# Changing a minibinder for a Roadblock/LAMTOR2 domain protein

Our target is a Roadblock/LAMTOR2 domain-containing protein from Thiobacillus sp. 65-1402: MSRTSELVKLPGTVAAGLFSRKGFLEEFEGTLNQAEAAEMANLCAAITLTMEMQGRLLGRLADQAGWDGCYGWVTWGPEMSIVAIHDSLCVVQGGQVSFNQVVGAMTASAGTEPIKPGGEGEPNADLG

We start from this 91-residue minibinder: MSRRRRRRRAIPEQELRELRVRLEIDRAQLNGLLGSSDEGLPPLFDEPDAEDYVDLDPKRPIRFFIPRKLRDEYIRLMREVQRLLAEELEQ

Folding the sequences together gives this model.
């Protein structure tokens, strides 16, 4: 059973996939063609790296662990939207989807907790 | 007399410049792939515990998720970084 197969069944989802940090498409299901899927994977990896850079900068200003509790992003286009959580992506039709459902399913499928409160002092977290 | 005015030492100038360049590249790629939209954003999550998010590029909102209890501090810090990026990199 594939995680992308579970995600692509979500209402409003036209495609789902896994991407590497180098921007390669590792899994993909949906109605988008191969070239579109490859561009999506490349773009998702690039945006994720940009968000990590942004979080490192914010972490230096904040003195607190703020960025490392955020592992997903979403962006909108006129026809399609992209949701990325960790190394998973979903392409959904704009305006016809509940982002709560998509994010919840993606988080559960990735096996990561959706939110980590910053209340625990982790002495060996060395971002930074 | 070089620093100690605000938090000049907290953000390296080279990393700020690189971040701005990457955001512009990401924005251009998004516009090419998805098209541009200046319509109102969709509603935030429709659940009471939905997470809020902010990004640094107001022309193409890329939203990412943050813990709710950090939201106010995060928004304030992001506005400060955006101000620094606009002033240091354009002027």
């Amino acid at each position: 059973m594939s995680r992308t197969s579970e995600l692509v069944k979500l209402p409003g989802t036209v495609a789902a996939g896994l991407f590497s940090r180098k921007g390669f498409l590792e899994e993909f299901e949906g109605t988008l063609n191969q070239a579109e899927a490859a561009e999506m994977a490349n773009l998702c990896a690039a945006i994720t790296l940009t968000m990590e850079m942004q979080g490192r900068l914010l972490g230096r200003l904040a003195d607190q662990a703020g960025w490392d509790g955020c592992y997903g992003w979403v962006t909108w286009g006129p026809e399609m939207s992209i949701v990325a959580i960790h190394d998973s992506l979903c392409v959904v039709q704009g305006g016809q989807v509940s982002f709560n459902q998509v994010v919840g399913a993606m988080t559960a499928s990735a096996g990561t907790e959706p939110i980590k409160p910053g209340g625990e002092g982790e002495p060996n977290a060395d971002l930074g | 007399m070089s620093r100690r005015r605000r938090r000049r030492r907290a953000i390296p100038e080279q990393e700020l410049r690189e971040l701005r360049v990457r955001l512009e590249i990401d924005r251009a790629q998004l516009n090419g792939l998805l098209g541009s939209s200046d319509e109102g954003l969709p509603p935030l999550f429709d659940e009471p515990d939905a997470e809020d998010y902010v990004d640094l590029d107001p022309k193409r909102p890329i939203r990412f998720f943050i813990p709710r209890k950090l939201r106010d501090e995060y928004i304030r810090l992001m506005r400060e970084v955006q101000r620094l990026l606009a002033e240091e990199l354009e002027q």

The site has two parts. One is a largely hydrophobic helical surface, including target L43, I47, M53, L57, L58 and L61, against which the binder lays two helices. The other is the edge of a sheet, target G72 to W76, which pairs with a binder strand.

Nothing here has been assayed: every structure and every effect on binding is a model's prediction. We compare each mutant with the incumbent, the best design so far.

## R22K + Q29P

The binder with R22K + Q29P is predicted to fall far short of the incumbent. Binder R22 starts out hydrogen-bonded to target T50 and the A46 backbone, while binder Q29 rests on target L43. The mutant has no reliable placement. Lysine offers fewer hydrogen-bond donors, and proline may disrupt the first helix, so either could be responsible.

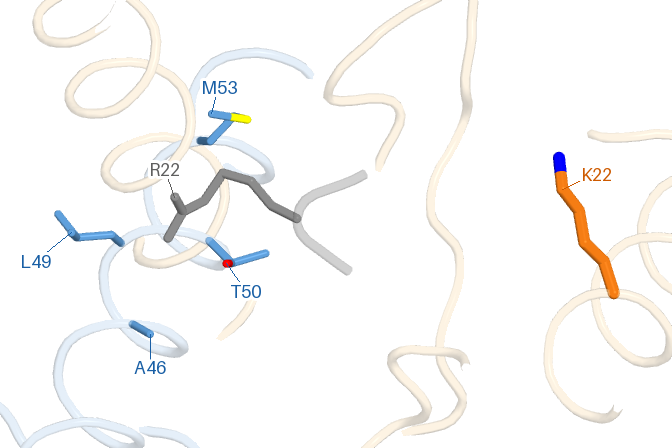
R22K overlaid on the earlier pose near target A46, T50 and M53, with the old side chain gray, the new one orange and target residues blue. The close-ups each come from a single predicted structure, whose polar contacts are dashed; the text follows the consensus of the predictions, so the two can differ.

## I11Y + R22T

The modelled interface after I11Y + R22T is plausibly less stable. In the incumbent, I11 sits in a loop against target L61. Tyrosine adds bulk there, while threonine lacks the reach of R22. With the pose now uncertain, we cannot separate these effects.

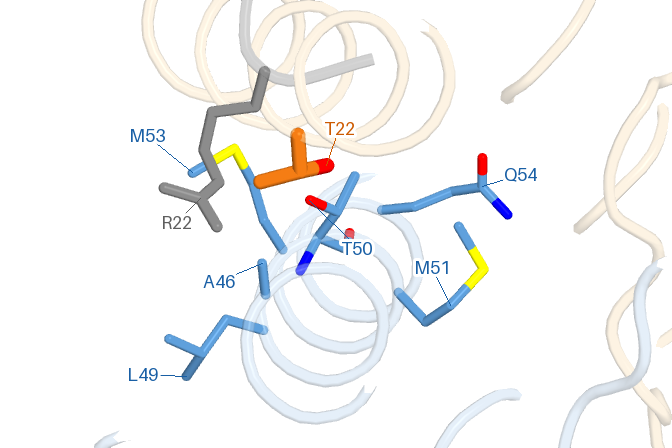
R22T overlaid on the earlier pose, near target A46, T50 and M53.

## I11V + K69E

In the prediction, I11V + K69E seems not to matter for binding. Valine still meets target L61. Glutamate gives up the contact of binder K69 with target P117 and G118, which therefore looks dispensable. We keep the incumbent.

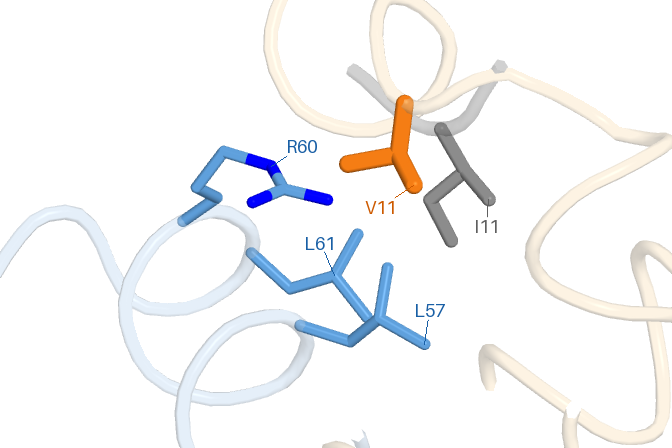
I11V beside target L57, R60 and L61.

## E18K + L34V

The binder with E18K + L34V is expected to underperform badly. Binder E18 normally lies against target M53, and binder L34 against target W76, G77, M80 and I82. No dependable pose emerges. Valine may be too short for that patch, but the charge reversal could also contribute.

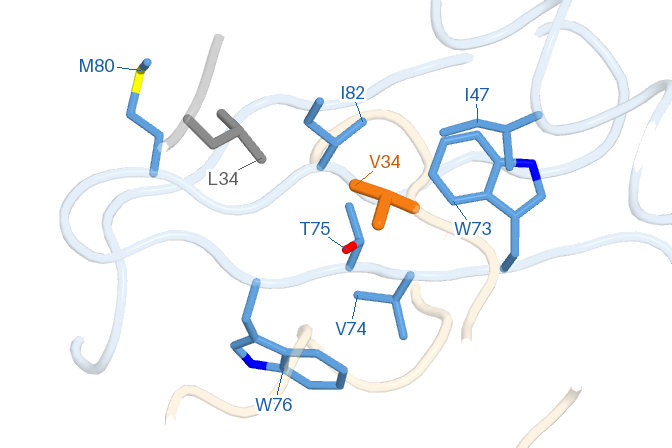
L34V overlaid on the earlier pose, near target W76, M80 and I82.

## L41D + L70R

The computed interface after L41D + L70R is plausibly much more stable, and this mutant becomes the incumbent. Both changes replace loop leucines that do little at the interface. D41 grazes target W76, and R70 lies against target W67, where L70 only brushed Q64. Binder S37 also gains packing and a backbone hydrogen bond with target W76. Arginine often pairs well with aromatic rings, though we cannot credit either change alone.

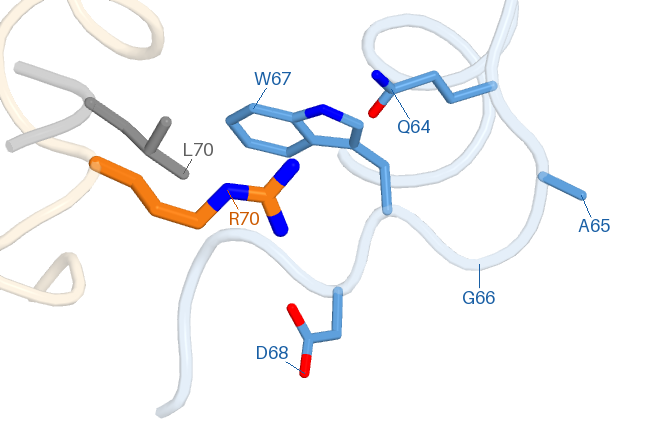
L70R beside target Q64, G66 and W67.

## E18R + L44K

E18R + L44K seems to hurt predicted binding severely, and the pose becomes unreliable. Binder E18 again trades its place on target M53 for a positive charge, while the replaced loop residue L44 only skims target F99. One possibility is that the binder's arginine-rich first helix tolerates extra positive charge poorly.

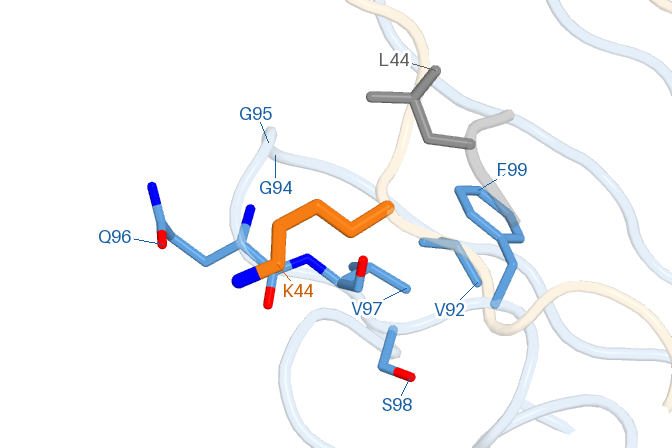
L44K overlaid on the earlier pose, near target S98 and F99.

## R22F + L44E

The binder with R22F + L44E is predicted to trail the incumbent by a wide margin, with no clear placement. Binder R22 at this stage lies across target L49 and M53, and a rigid ring may fit there less well than a flexible chain. Glutamate meanwhile puts a charge into the marginal contact with target F99.

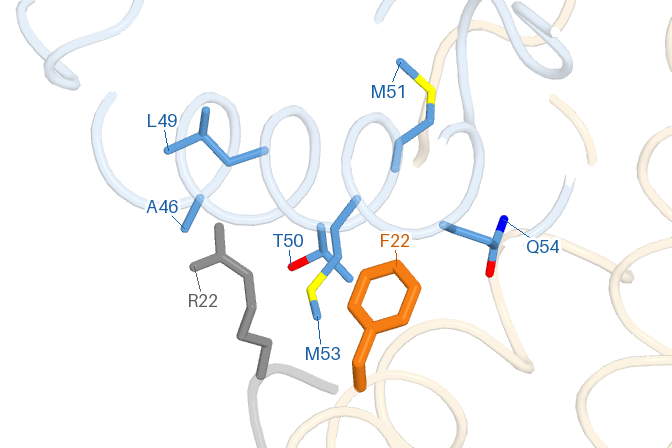
R22F overlaid on the earlier pose, near target L49, T50 and M53.

## L19T + L84V

After L19T + L84V, the modelled interface is plausibly far less stable, and its arrangement is uncertain. In the incumbent, L19 in the first helix covers target L57, and L84 in the second just reaches target L61. Both replacements are shorter and beta-branched, which could weaken packing and the helices themselves.

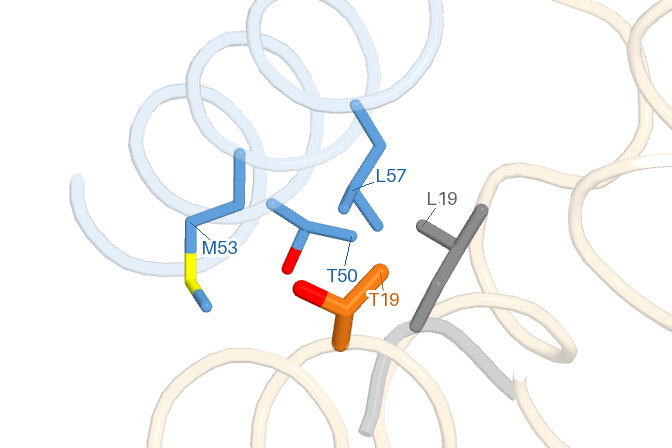
L19T with target T50, M53 and L57.

## L23T + G40Y

L23T + G40Y seems to do great harm to predicted binding. Binder L23 sits firmly on target T50, whereas threonine hardly reaches it. Tyrosine only grazes target W76, and binder S37 loses its hold on that residue, despite new contacts elsewhere. Perhaps the loop needs glycine's flexibility, or perhaps the lost packing matters more.

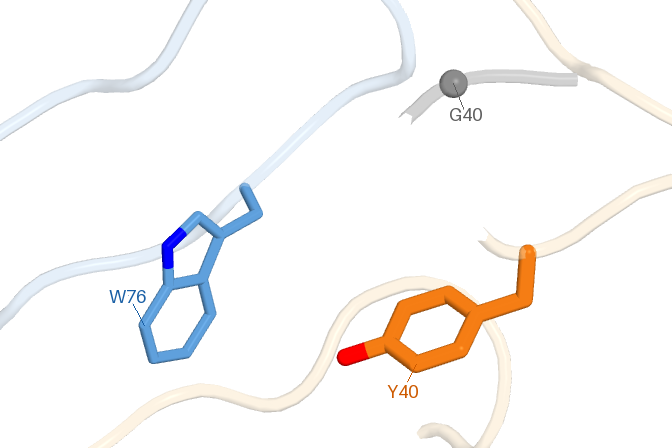
G40Y beside target W76, with the old binder overlaid on the new pose.

## I11V + L77Y

The binder with I11V + L77Y is expected to bind far more weakly than the incumbent, and it finds no convincing pose. We have seen valine at position 11 tolerated in an earlier background, so suspicion falls on tyrosine. Binder L77 nestles among target L61, A62 and W67, where a larger ring may not fit.

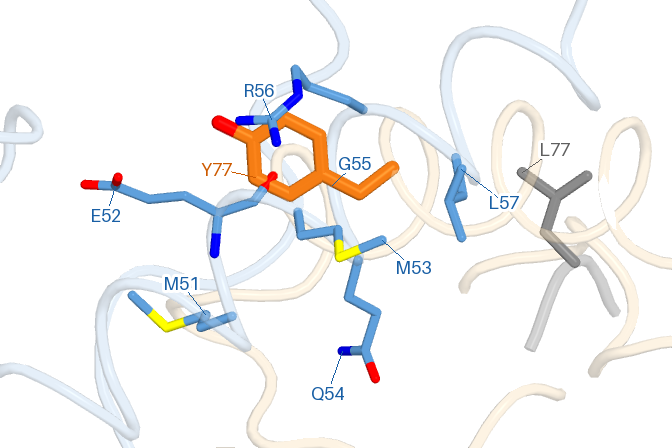
L77Y overlaid on the earlier pose, with target residues M51 to L57.

## L44E + D49G

The predicted interface after L44E + D49G is plausibly as stable as before, so the incumbent stays. Binder E44 skims target F99 just as leucine does, and binder position 49 remains without lasting contact. This tolerance suggests that R22F is the costly change in R22F + L44E.

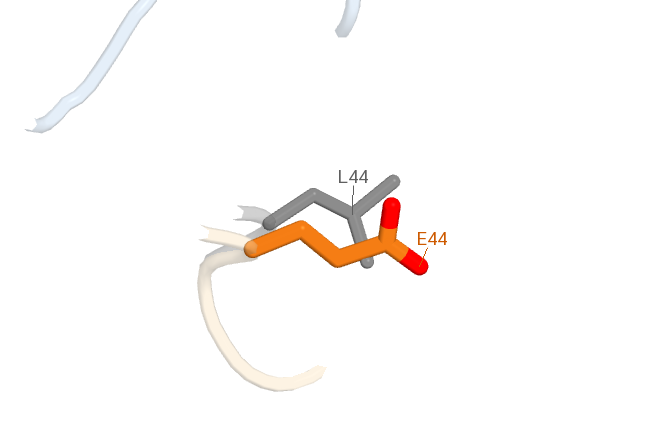
L44E, with no target residue close enough to be drawn.

## L30A + V81L

L30A + V81L seems to help predicted binding, and we carry both forward. In the second helix, L81 settles onto target L58 and L61, which valine scarcely reaches. In the first, A30 keeps target L43 but lets go of I47 and T75. Nearby, binder Q29 gains a hydrogen bond to target N42, and binder L34 picks up target T75. Longer reach at one spot and more room at the other may both contribute.

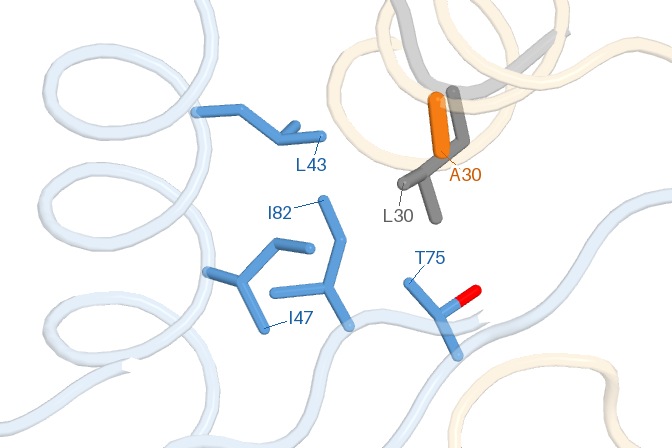
L30A with target L43, I47, T75 and I82.

## L34I + E39I

The binder with L34I + E39I is predicted to lag far behind the incumbent, without a trustworthy pose. The changes replace L34, which fits against target T75, W76, M80 and I82, and loop residue E39, which leans on target P78. Isoleucine, like valine, branches close to the backbone, so leucine's shape may matter, although neither substitution at position 34 appears alone.

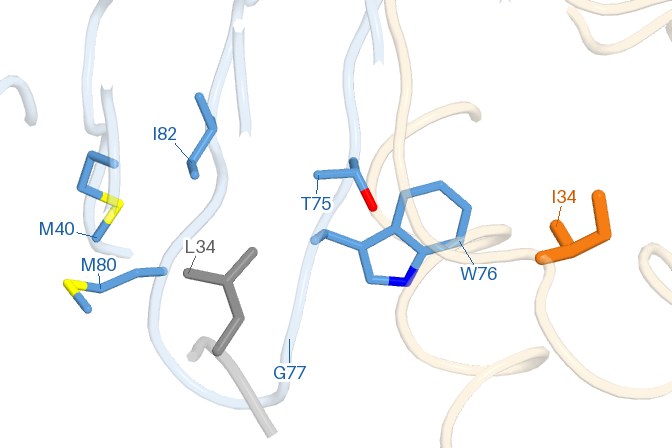
L34I overlaid on the earlier pose, near target T75, W76, M80 and I82.

## A50L + R70M

After A50L + R70M, the computed interface is plausibly about as stable, and we keep neither change. Binder position 50 loses a faint contact with target N100. Methionine drops arginine's hydrogen bond to the target G66 backbone but still covers target W67, suggesting that a long side chain matters more here than charge.

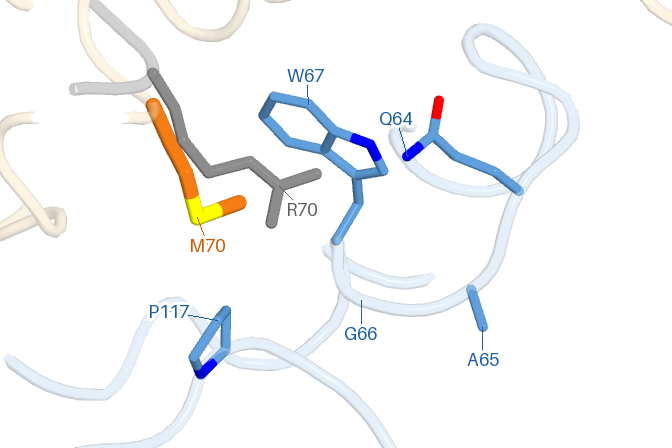
R70M beside target G66 and W67.

## E15K + F65L

E15K + F65L seems to hurt modelled binding greatly, leaving the placement in doubt. Binder E15 forms a salt bridge with target R60, which lysine would repel. Binder F65 spreads over target Y71 to V74, V83, I85 and V103, a surface leucine probably covers less well. Either loss could suffice.

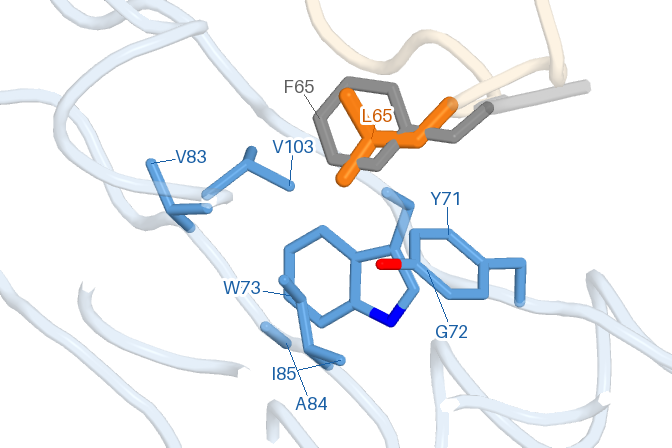
F65L overlaid on the earlier pose, near target W73, I85 and V103.

## R27Q + F64W

The binder with R27Q + F64W is predicted to match the incumbent, which we retain. Neither residue at binder position 27 holds a lasting contact here. On the strand, tryptophan keeps phenylalanine's contact with target M51 but loses target C70, so the larger ring brings no apparent benefit.

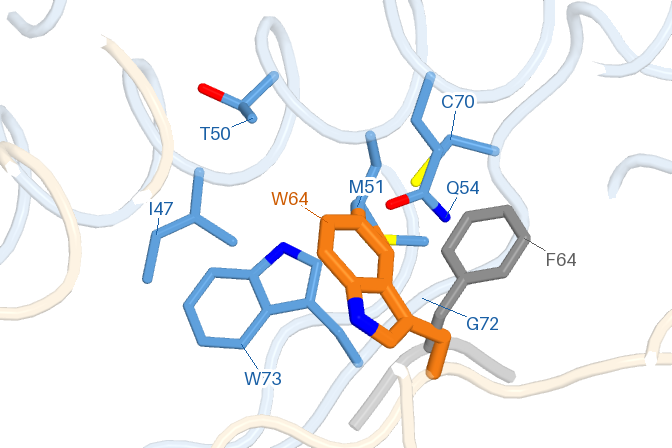
F64W with target M51, C70 and W73.

## P48E + R63G

The modelled interface after P48E + R63G is plausibly more stable, giving us a new incumbent. Binder position 48 stays clear of the target. G63 preserves the backbone hydrogen bond with target V74 while giving up arginine's contact with target W76, which binder L56 now meets. Removing the side chain may make room, but an indirect effect of P48E remains possible.

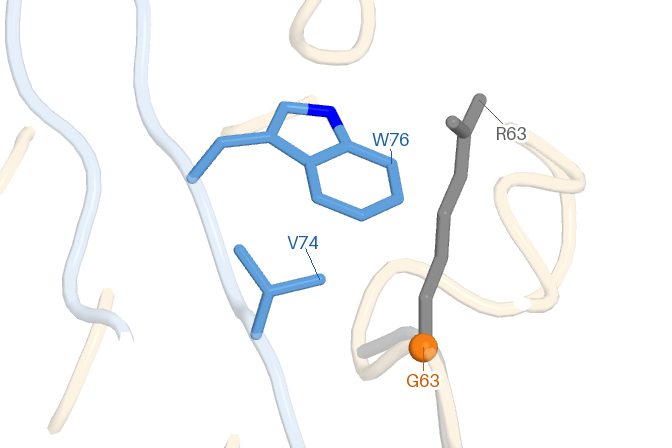
R63G beside target V74 and W76.

## The resulting design

That last mutant is our best overall: MSRRRRRRRAIPEQELRELRVRLEIDRAQANGLLGSSDEGDPPLFDEEDAEDYVDLDPKRPIGFFIPRKRRDEYIRLMRELQRLLAEELEQ

It carries L30A + L41D + P48E + R63G + L70R + V81L, has a confidently modelled interface, and is predicted to bind far better than the start.

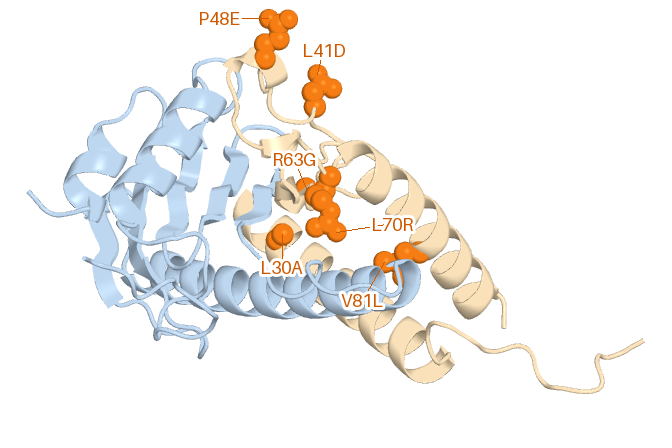
The final complex, with the target pale blue, the binder pale orange and the changed side chains as orange spheres.

## What this target wants

On the target's helices, the predictions favor well-fitted aliphatic side chains: binder L19 and L23 along target T50 to L57, and binder L77 and L81 around target L58 and L61. Around these, they favor keeping binder E15 opposite target R60, and the long, flexible binder R22 over target M53.

At the sheet, they favor backbone pairing through binder positions 63 and 65, with F65 covering the hydrophobic surface and L34 against target M80 and I82. Small residues suit binder positions 30 and 63, and a long arginine or methionine at 70 suits target W67.

They disfavor designs with beta-branched replacements for binder L19, L23 or L34, positive charge at 15 or 18, proline in the first helix, or aromatic rings at 22, 40 or 77. Since the changes come in pairs, each of these preferences remains an inference.